User: The target is Adenylate kinase isoenzyme 6 homolog, and the binder is a nanobody. Residues are numbered sequentially along each chain.
Target sequence: MGGPNILITGTPGTGKTTLAELVASMTGLRHINVGQWVKDKELHQGWDQEHQSFIIDEDKVVDELEPLLGEGGNVVDHHGCDFFPERWFQLVVVLQTDNTELWGRLERRGYPEAKVKENVEAEIFMVVAEEASDSYKPEIVKYLRSDKVEEVEANAEWIAEWVAANS
Starting nanobody, the first current lead: QVQLVEYGGGSVQAGGYLRLSCVASGSISRFNFLGWYRQAPGKERELVASITGKGGTDYADSVKGRFTISRDNAKNTVYLQMNSLKPEDTAVYYCAAIRLDIELNWYWGQGTQVTVSS

A model of the two together, with the target as the first chain:
């Protein structure tokens, strides 16, 4: 499977999983949803009572993914990115979504208002975007708008063309 | 469970300085974002300064050149050095952290009062 590895990151609600699924379908890359893998393979280190969720064990995640990322040909989606080895990825895509659109998406997911506000606030302060810019060389980081369906489709095509050129 | 506790607040005259500390009960190297927020009476809470896990910093325009955020992972502490203080810097200052995990999780301290007199 010797293709490139791509990271798709962004605040929850920016459409990372949807884009990763489209890219995988168009390119044959293996889609890895980190959040799902943590749950399915119990790659966590305890329960956060305040947030009622498990805490990712980053070392276990890296150990679990290393063989696959070493083979190449993966599209990984996750909203955190600073604990992955930099050498894994040849392209890092950061999705950004308009605050009003993001609010609506998170409400439709059924998030409580406090959680919607927290995620929208993180997008306003560019928390994920700044983490990506600090974690990876600028030449591999691409910031893409993810406000509309047309943008998701165009982003997937752009990434698929990039994959074809870099395989 | 991570807890954040602020120290170093107090009263100073304009032109003075203060250094705030935020001590975490767990490792701060696991947070993707650490920041200082402030809230003056009757105002919305605003971000003052932030530092990412890799050390990148950002500042509100109103404090650029006067405030410096830093971190000491060995002491699980985030600092805010506040120089050239102005009365308009008077507020309760909160330490905040974000962990980008299965969920995006915010953690907040209780706040420390900073008062700057004319």
């Amino acid at each position: 499977m010797g293709g490139p590895n791509i990271l798709i990151t962004g605040t929850p609600g920016t459409g990372k999983t949807t884009l990763a699924e489209l890219v995988a379908s168009m390119t044959g890359l293996r889609h890895i949803n980190v959040g799902q893998w943590v749950k399915d393979k119990e790659l966590h280190q305890g329960w956060d009572q305040e947030h009622q969720s498990f805490i990712i064990d980053e070392d276990k995640v890296v150990d679990e993914l290393e063989p696959l990322l070493g083979e190449g040909g993966n599209v990984v989606d996750h909203h955190g990115c600073d604990f992955f080895p930099e050498r894994w990825f040849q392209l890092v895509v950061v999705l950004q979504t308009d605050n009003t659109e993001l609010w609506g998406r998170l409400e439709r997911r059924g998030y409580p208002e406090a959680k919607v506000k927290e995620n929208v606030e993180a997008e306003i302060f560019m928390v994920v975007a700044e983490e990506a810019s600090d974690s990876y060389k600028p030449e591999i980081v691409k910031y893409l708008r993810s406000d509309k369906v047309e943008e998701v489709e165009a982003n997937a095509e752009w990434i698929a063309e990039w994959v074809a050129a870099n395989s | 469970q991570v807890q954040l506790v602020e120290y170093g607040g107090g009263s100073v005259q304009a032109g003075g300085y203060l250094r705030l500390s935020c001590v975490a009960s767990g490792s701060i190297s696991r947070f993707n974002f650490l920041g200082w927020y402030r809230q003056a009476p009757g105002k919305e809470r605003e971000l003052v300064a932030s530092i990412t896990g890799k050390g990148g910093t950002d500042y509100a325009d109103s404090v650029k050149g006067r405030f410096t955020i830093s971190r000491d992972n060995a002491k699980n502490t985030v600092y805010l050095q506040m120089n050239s203080l102005k009365p308009e810097d008077t507020a309760v200052y909160y330490c905040a952290a974000i962990r980008l995990d299965i969920e995006l999780n915010w953690y907040w301290g209780q706040g420390t009062q900073v008062t700057v007199s004319s």
Structures and outcomes here are both computed: each verdict sums up how a structure prediction model sees the interface, and none is a laboratory result. Does G53S + D101N + E103T cost us anything in binding to the target?

Expert: No cost; binding is predicted to hold, and the current lead stays. In CDR2, G53 hardly meets the target, while S53 hydrogen-bonds target D82. In CDR3, N101 keeps D101's hydrogen bonds to I56 and H79 and adds one to the backbone of F54. T103 gives up E103's salt bridge with target K115. The new polar contacts may offset that loss.

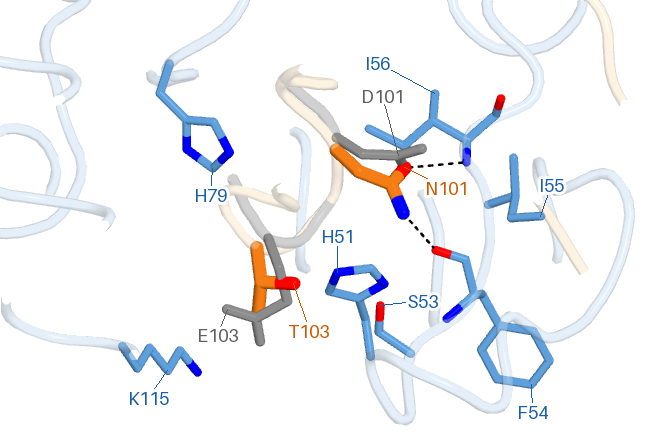
D101N and E103T near target residues F54, I55, I56, H79 and K115, with the old side chain gray, the new one orange and the target blue. Only one of the repeated predictions is pictured each time, with dashes for its possible hydrogen bonds; the text goes by what most predictions agree on, which may be fewer bonds.

User: True or false: compared with the current lead, R99Y + E103L changes binding very little.

Expert: False; binding is predicted to deteriorate badly, so the variant is dropped. Both positions are in CDR3. R99 hydrogen-bonds the backbone of target I56, and E103 pairs with K115. Neither new side chain is placed with confidence, so there are no new contacts to compare. Tyrosine lacks arginine's charge and leucine is greasy where glutamate was charged; either change may contribute.

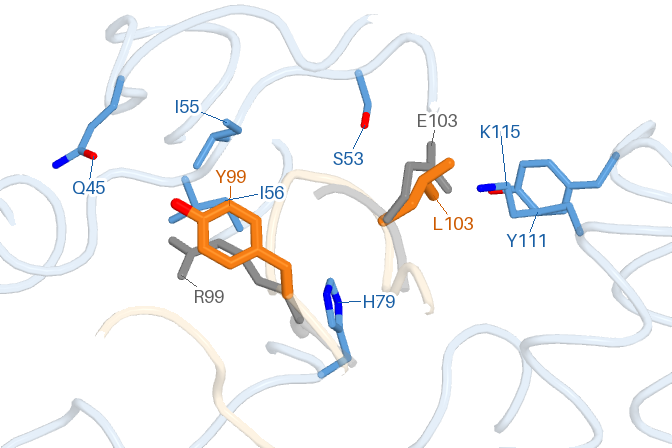
R99Y and E103L, with target residues including I56, H79 and K115.

User: For my report I need a short answer, if you would be so kind: what is the expected effect of G56H + Y107R on binding?

Expert: Expected to diminish binding, by a large margin; the lead is unchanged. G56 in CDR2 makes a backbone hydrogen bond to target D134. Y107 in CDR3 hydrogen-bonds D48 and stacks against H51. The model can't settle either replacement. Histidine is far bulkier than glycine, and arginine lacks tyrosine's aromatic ring, but the pair can't be untangled.

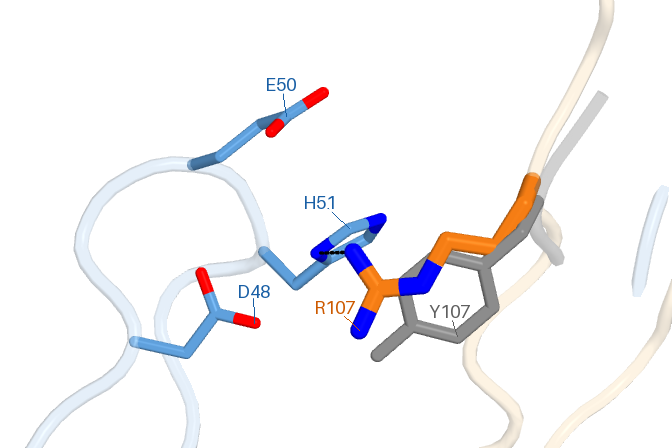
Y107R beside target residues D48, E50 and H51.

User: In a hypothetical where the current lead acquires N32R + L100F, which direction would binding move?

Expert: Probably nowhere; it is predicted to stay flat, and the lead remains. In CDR1, N32 hydrogen-bonds target D82 and E131, whereas R32 forms salt bridges with both and with E58. In CDR3, F100 keeps L100's contacts with H79, G80 and V128 and adds V127 and E131. Elsewhere, though, R99 loses its hydrogen bond to I56, and I102 loses F54. Gains and losses may roughly cancel.

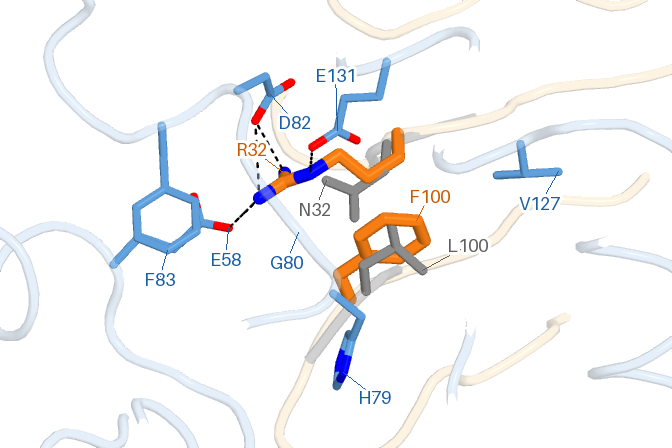
N32R and L100F among target residues E58, H79, D82, V127 and E131.

User: Identify the impact of G53D + L104A on the binding strength of this binder.

Expert: Binding strength is predicted to decrease sharply, so the lead stays. G53 in CDR2 lies near target D82, and L104 in CDR3 packs against P12 and A122. Neither new side chain has a reliable position. D53 would bring a negative charge towards an aspartate, and alanine has less surface to bury, so both may hurt.

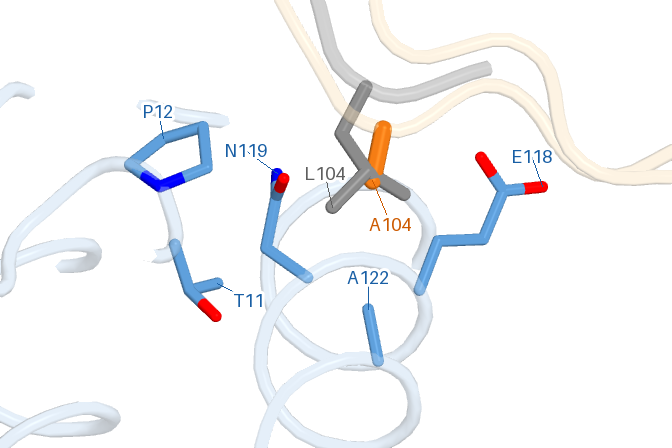
L104A near target residues T11, P12, N119 and A122.

User: Does F33Y + W106R cost us anything in binding?

Expert: Yes, binding is predicted to weaken, and the lead is kept. In CDR1, Y33 still packs on target V127, as F33 does. In CDR3, W106 packs on E118 and A122 and hydrogen-bonds the backbone of E118. R106 loses all of that, keeping only the backbone hydrogen bond to H51 and gaining a salt bridge with E121. One new charge pair may not repay the lost aromatic surface.

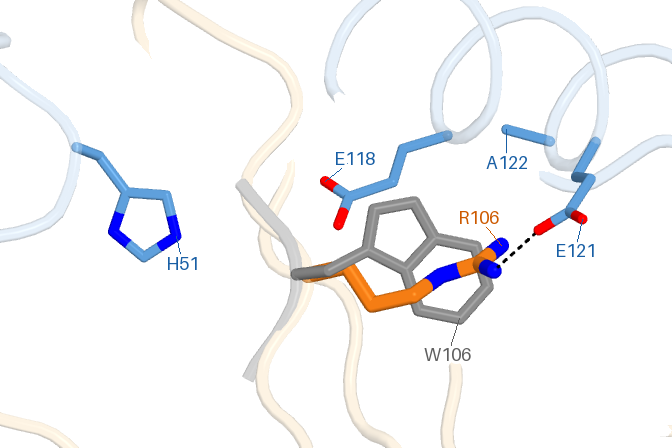
W106R beside target residues H51, E118, E121 and A122.

User: True or false: N32L + G53A changes binding very little relative to the current lead.

Expert: False; binding is predicted to deteriorate, and the variant isn't adopted. N32 in CDR1 hydrogen-bonds target D82 and E131; G53 in CDR2 hardly touches D82. The model is unsure where either new side chain goes. Leucine can't hydrogen-bond those acids, which is a likely part of the loss.

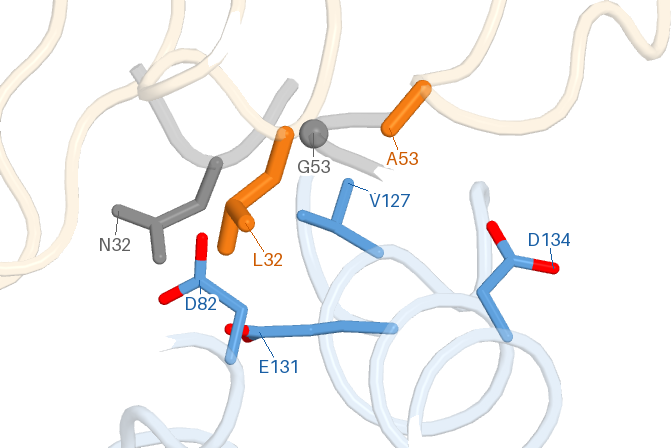
N32L and G53A near target residues D82, V127, E131 and D134.

User: A short answer for the report again, please: what is the expected effect of D101N + I102L + L104I?

Expert: Expected to enhance binding, so this variant becomes the current lead. All three sit in CDR3. N101 keeps every contact D101 made with target I55, I56 and H79. L102 swaps K39 for G35, still packs on V38, F54 and I56, and gains a backbone hydrogen bond to H79. I104 adds T11 to P12 and A122. The refitted greasy contacts may help, but the three mutations aren't separated.

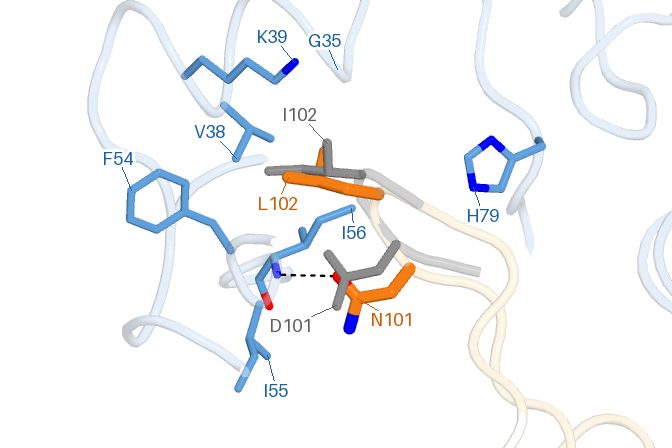
D101N and I102L among target residues G35, V38, F54, I56 and H79.

User: Suppose the new lead acquires L102E + Y107V. Which direction would binding move?

Expert: Downward, most likely, by the model's estimate; the lead stands. E102 gains a salt bridge with target K39 and a hydrogen bond to the backbone of F54, but loses packing on G35 and V38. V107 hardly reaches H51, which Y107 packs against. A charge in a largely greasy spot and a missing aromatic ring are both plausible causes.

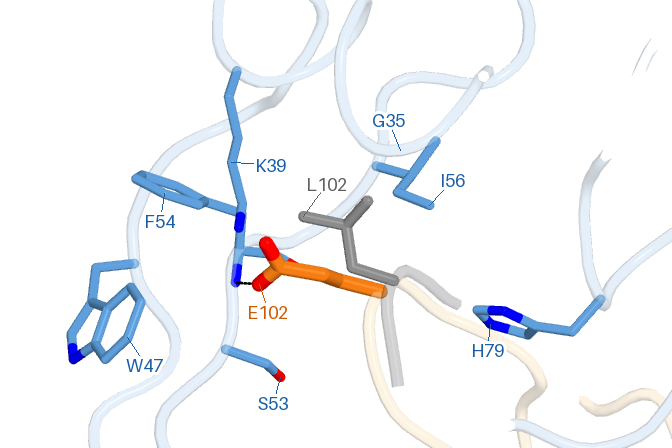
L102E near target residues G35, K39, F54, I56 and H79.

User: Identify the impact of R30Y + T52I on binding strength.

Expert: Binding strength is predicted to increase, and the variant is carried forward. In CDR1, Y30 loses R30's salt bridge with target E58 and has little contact there. In CDR2, I52 keeps T52's packing on E130 and adds F125. K54 also gains a backbone hydrogen bond to D134. Isoleucine's greasy contact with F125 may outweigh the lost salt bridge.

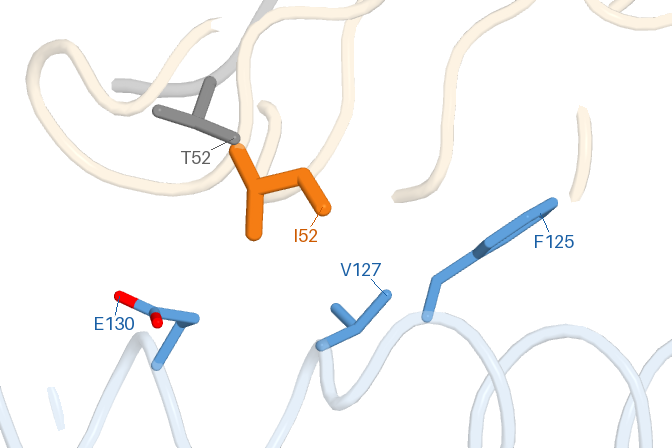
T52I beside target residues F125, V127 and E130.

User: Does K54G + N105H cost us anything in binding?

Expert: Yes, binding is predicted to weaken, and the current lead remains. In CDR2, K54 packs on target D134 and makes a backbone hydrogen bond to it; G54 hardly touches it. In CDR3, H105 keeps N105's packing on H51 and adds a hydrogen bond to S53. Losing lysine's side chain, positively charged beside an aspartate, probably matters more than that gain.

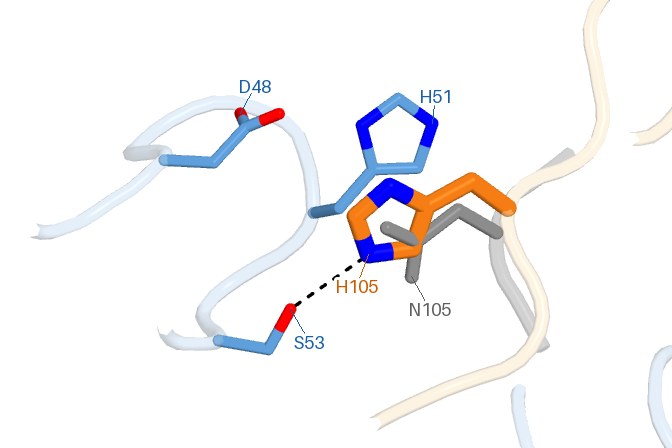
N105H near target residues D48, H51 and S53.

User: True or false: Y30R + E103T changes binding very little against the current lead.

Expert: False; binding is predicted to improve, and this variant takes over as the lead. R30 forms salt bridges with target E58 and D82. T103 gives up E103's salt bridge with K115 and packs on S53 instead. R99, itself unchanged, now pairs with D82 and E131. More positive charge facing an acidic patch is a reasonable explanation, though the two mutations came together.

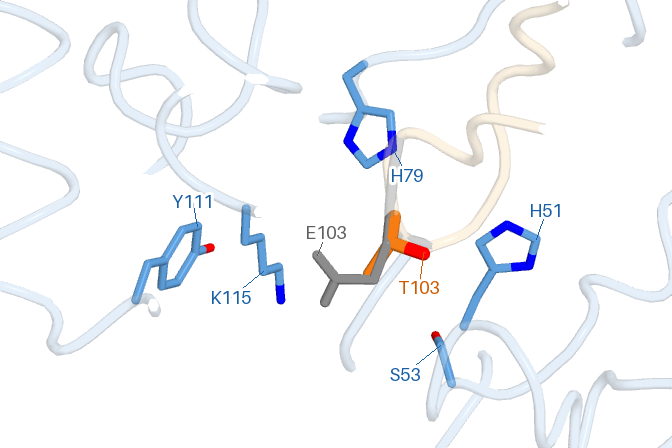
E103T beside target residues H51, S53, H79 and K115.

User: Briefly, for the report: what is the expected effect of K54Y + L102F?

Expert: Expected to have no real effect, so the lead is unchanged. Y54 still packs on target D134 but loses the backbone hydrogen bond. F102 keeps L102's contacts and also reaches G35, K39 and S53. The wider aromatic contact may compensate for the loss at position 54.

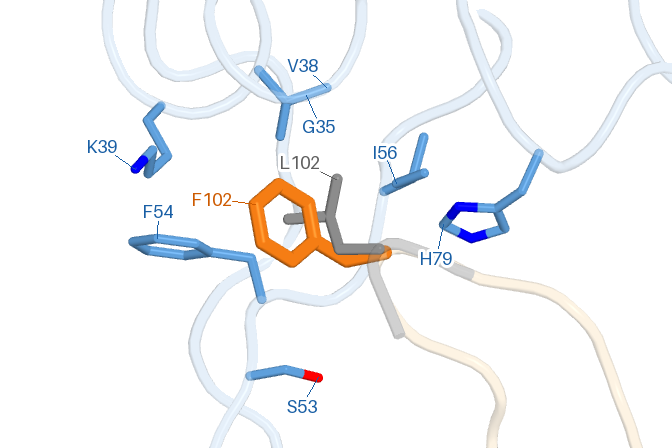
L102F among target residues G35, V38, K39, F54 and I56.

User: And if the current lead acquires K54G + N101D + L102V, which way would binding move?

Expert: Downward, most likely, and the predicted drop is large; the lead stays. G54 keeps the backbone hydrogen bond to target D134 but loses the packing. D101 keeps N101's contacts and adds I55. V102 still packs on V38, F54 and I56 but loses the backbone hydrogen bond to H79, and R99 loses its salt bridge with E131. So much contact survives that these changes don't fully explain the size of the drop.

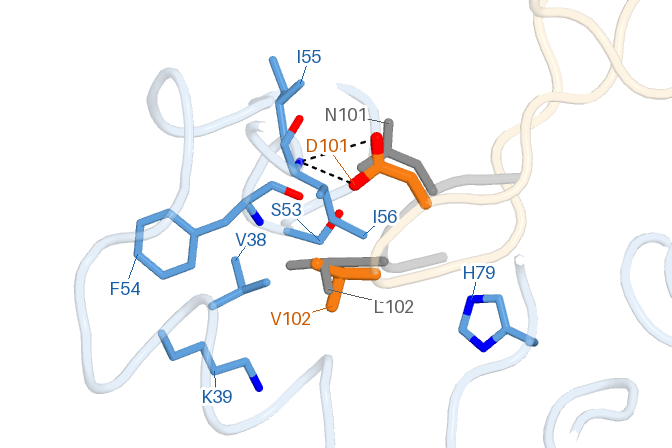
N101D and L102V near target residues V38, F54, I55, I56 and H79.

User: Identify the impact of R30Y + R99Y on binding strength.

Expert: Binding strength is predicted to decrease sharply, and the variant is rejected. R30 pairs with target E58 and D82, and R99 with E58, D82 and E131. Y30 finds no steady contact, and Y99 keeps only a hydrogen bond to E58. Removing two positive charges from an acidic patch is the likely reason.

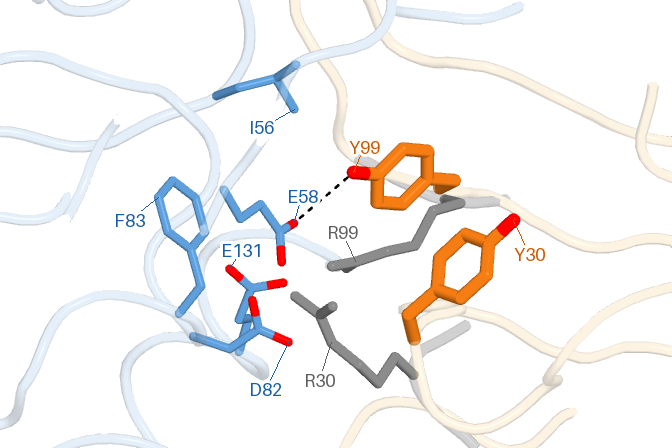
R30Y and R99Y facing target residues E58, D82, F83 and E131.

User: Which design finishes as the overall best, and what does this target want from a binder?

Expert: The best is the lead set by Y30R + E103T, predicted to bind far better than the start. It differs from the start by T52I, D101N, I102L, E103T and L104I, with R30 back in place.
Final nanobody: QVQLVEYGGGSVQAGGYLRLSCVASGSISRFNFLGWYRQAPGKERELVASIIGKGGTDYADSVKGRFTISRDNAKNTVYLQMNSLKPEDTAVYYCAAIRLNLTINWYWGQGTQVTVSS

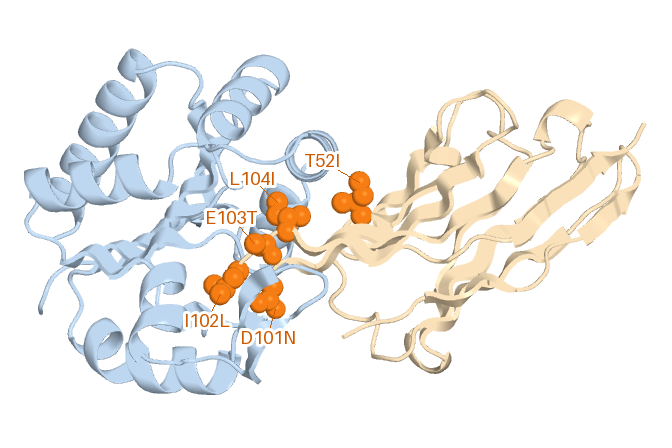
The whole final complex, target pale blue and binder pale orange, with the side chains that differ from the start as orange spheres.

The predictions favor positive charge at R30 and R99, facing target E58, D82 and E131. R30Y was tolerated alongside T52I, but losing both arginines was costly. Position 32 suits a polar or positive side chain; leucine there came with a loss.

Greasy side chains suit the middle of the interface: I52 on F125, L102 on V38, F54 and I56, and I104 on P12 and A122. Phenylalanine also holds at 102, while glutamate and valine appeared only in weaker variants. Aromatic W106 and Y107 look worth keeping, since every variant that replaced either one lost ground.

At 54, lysine or tyrosine can pack on D134, and both variants with glycine were weaker. Position 103 doesn't seem to need its salt bridge with K115: threonine is accepted, though leucine came with a large loss. At 53, serine is tolerated, while aspartate near D82 is best avoided. Most of these mutations were tried in combination, so the advice on single positions remains tentative.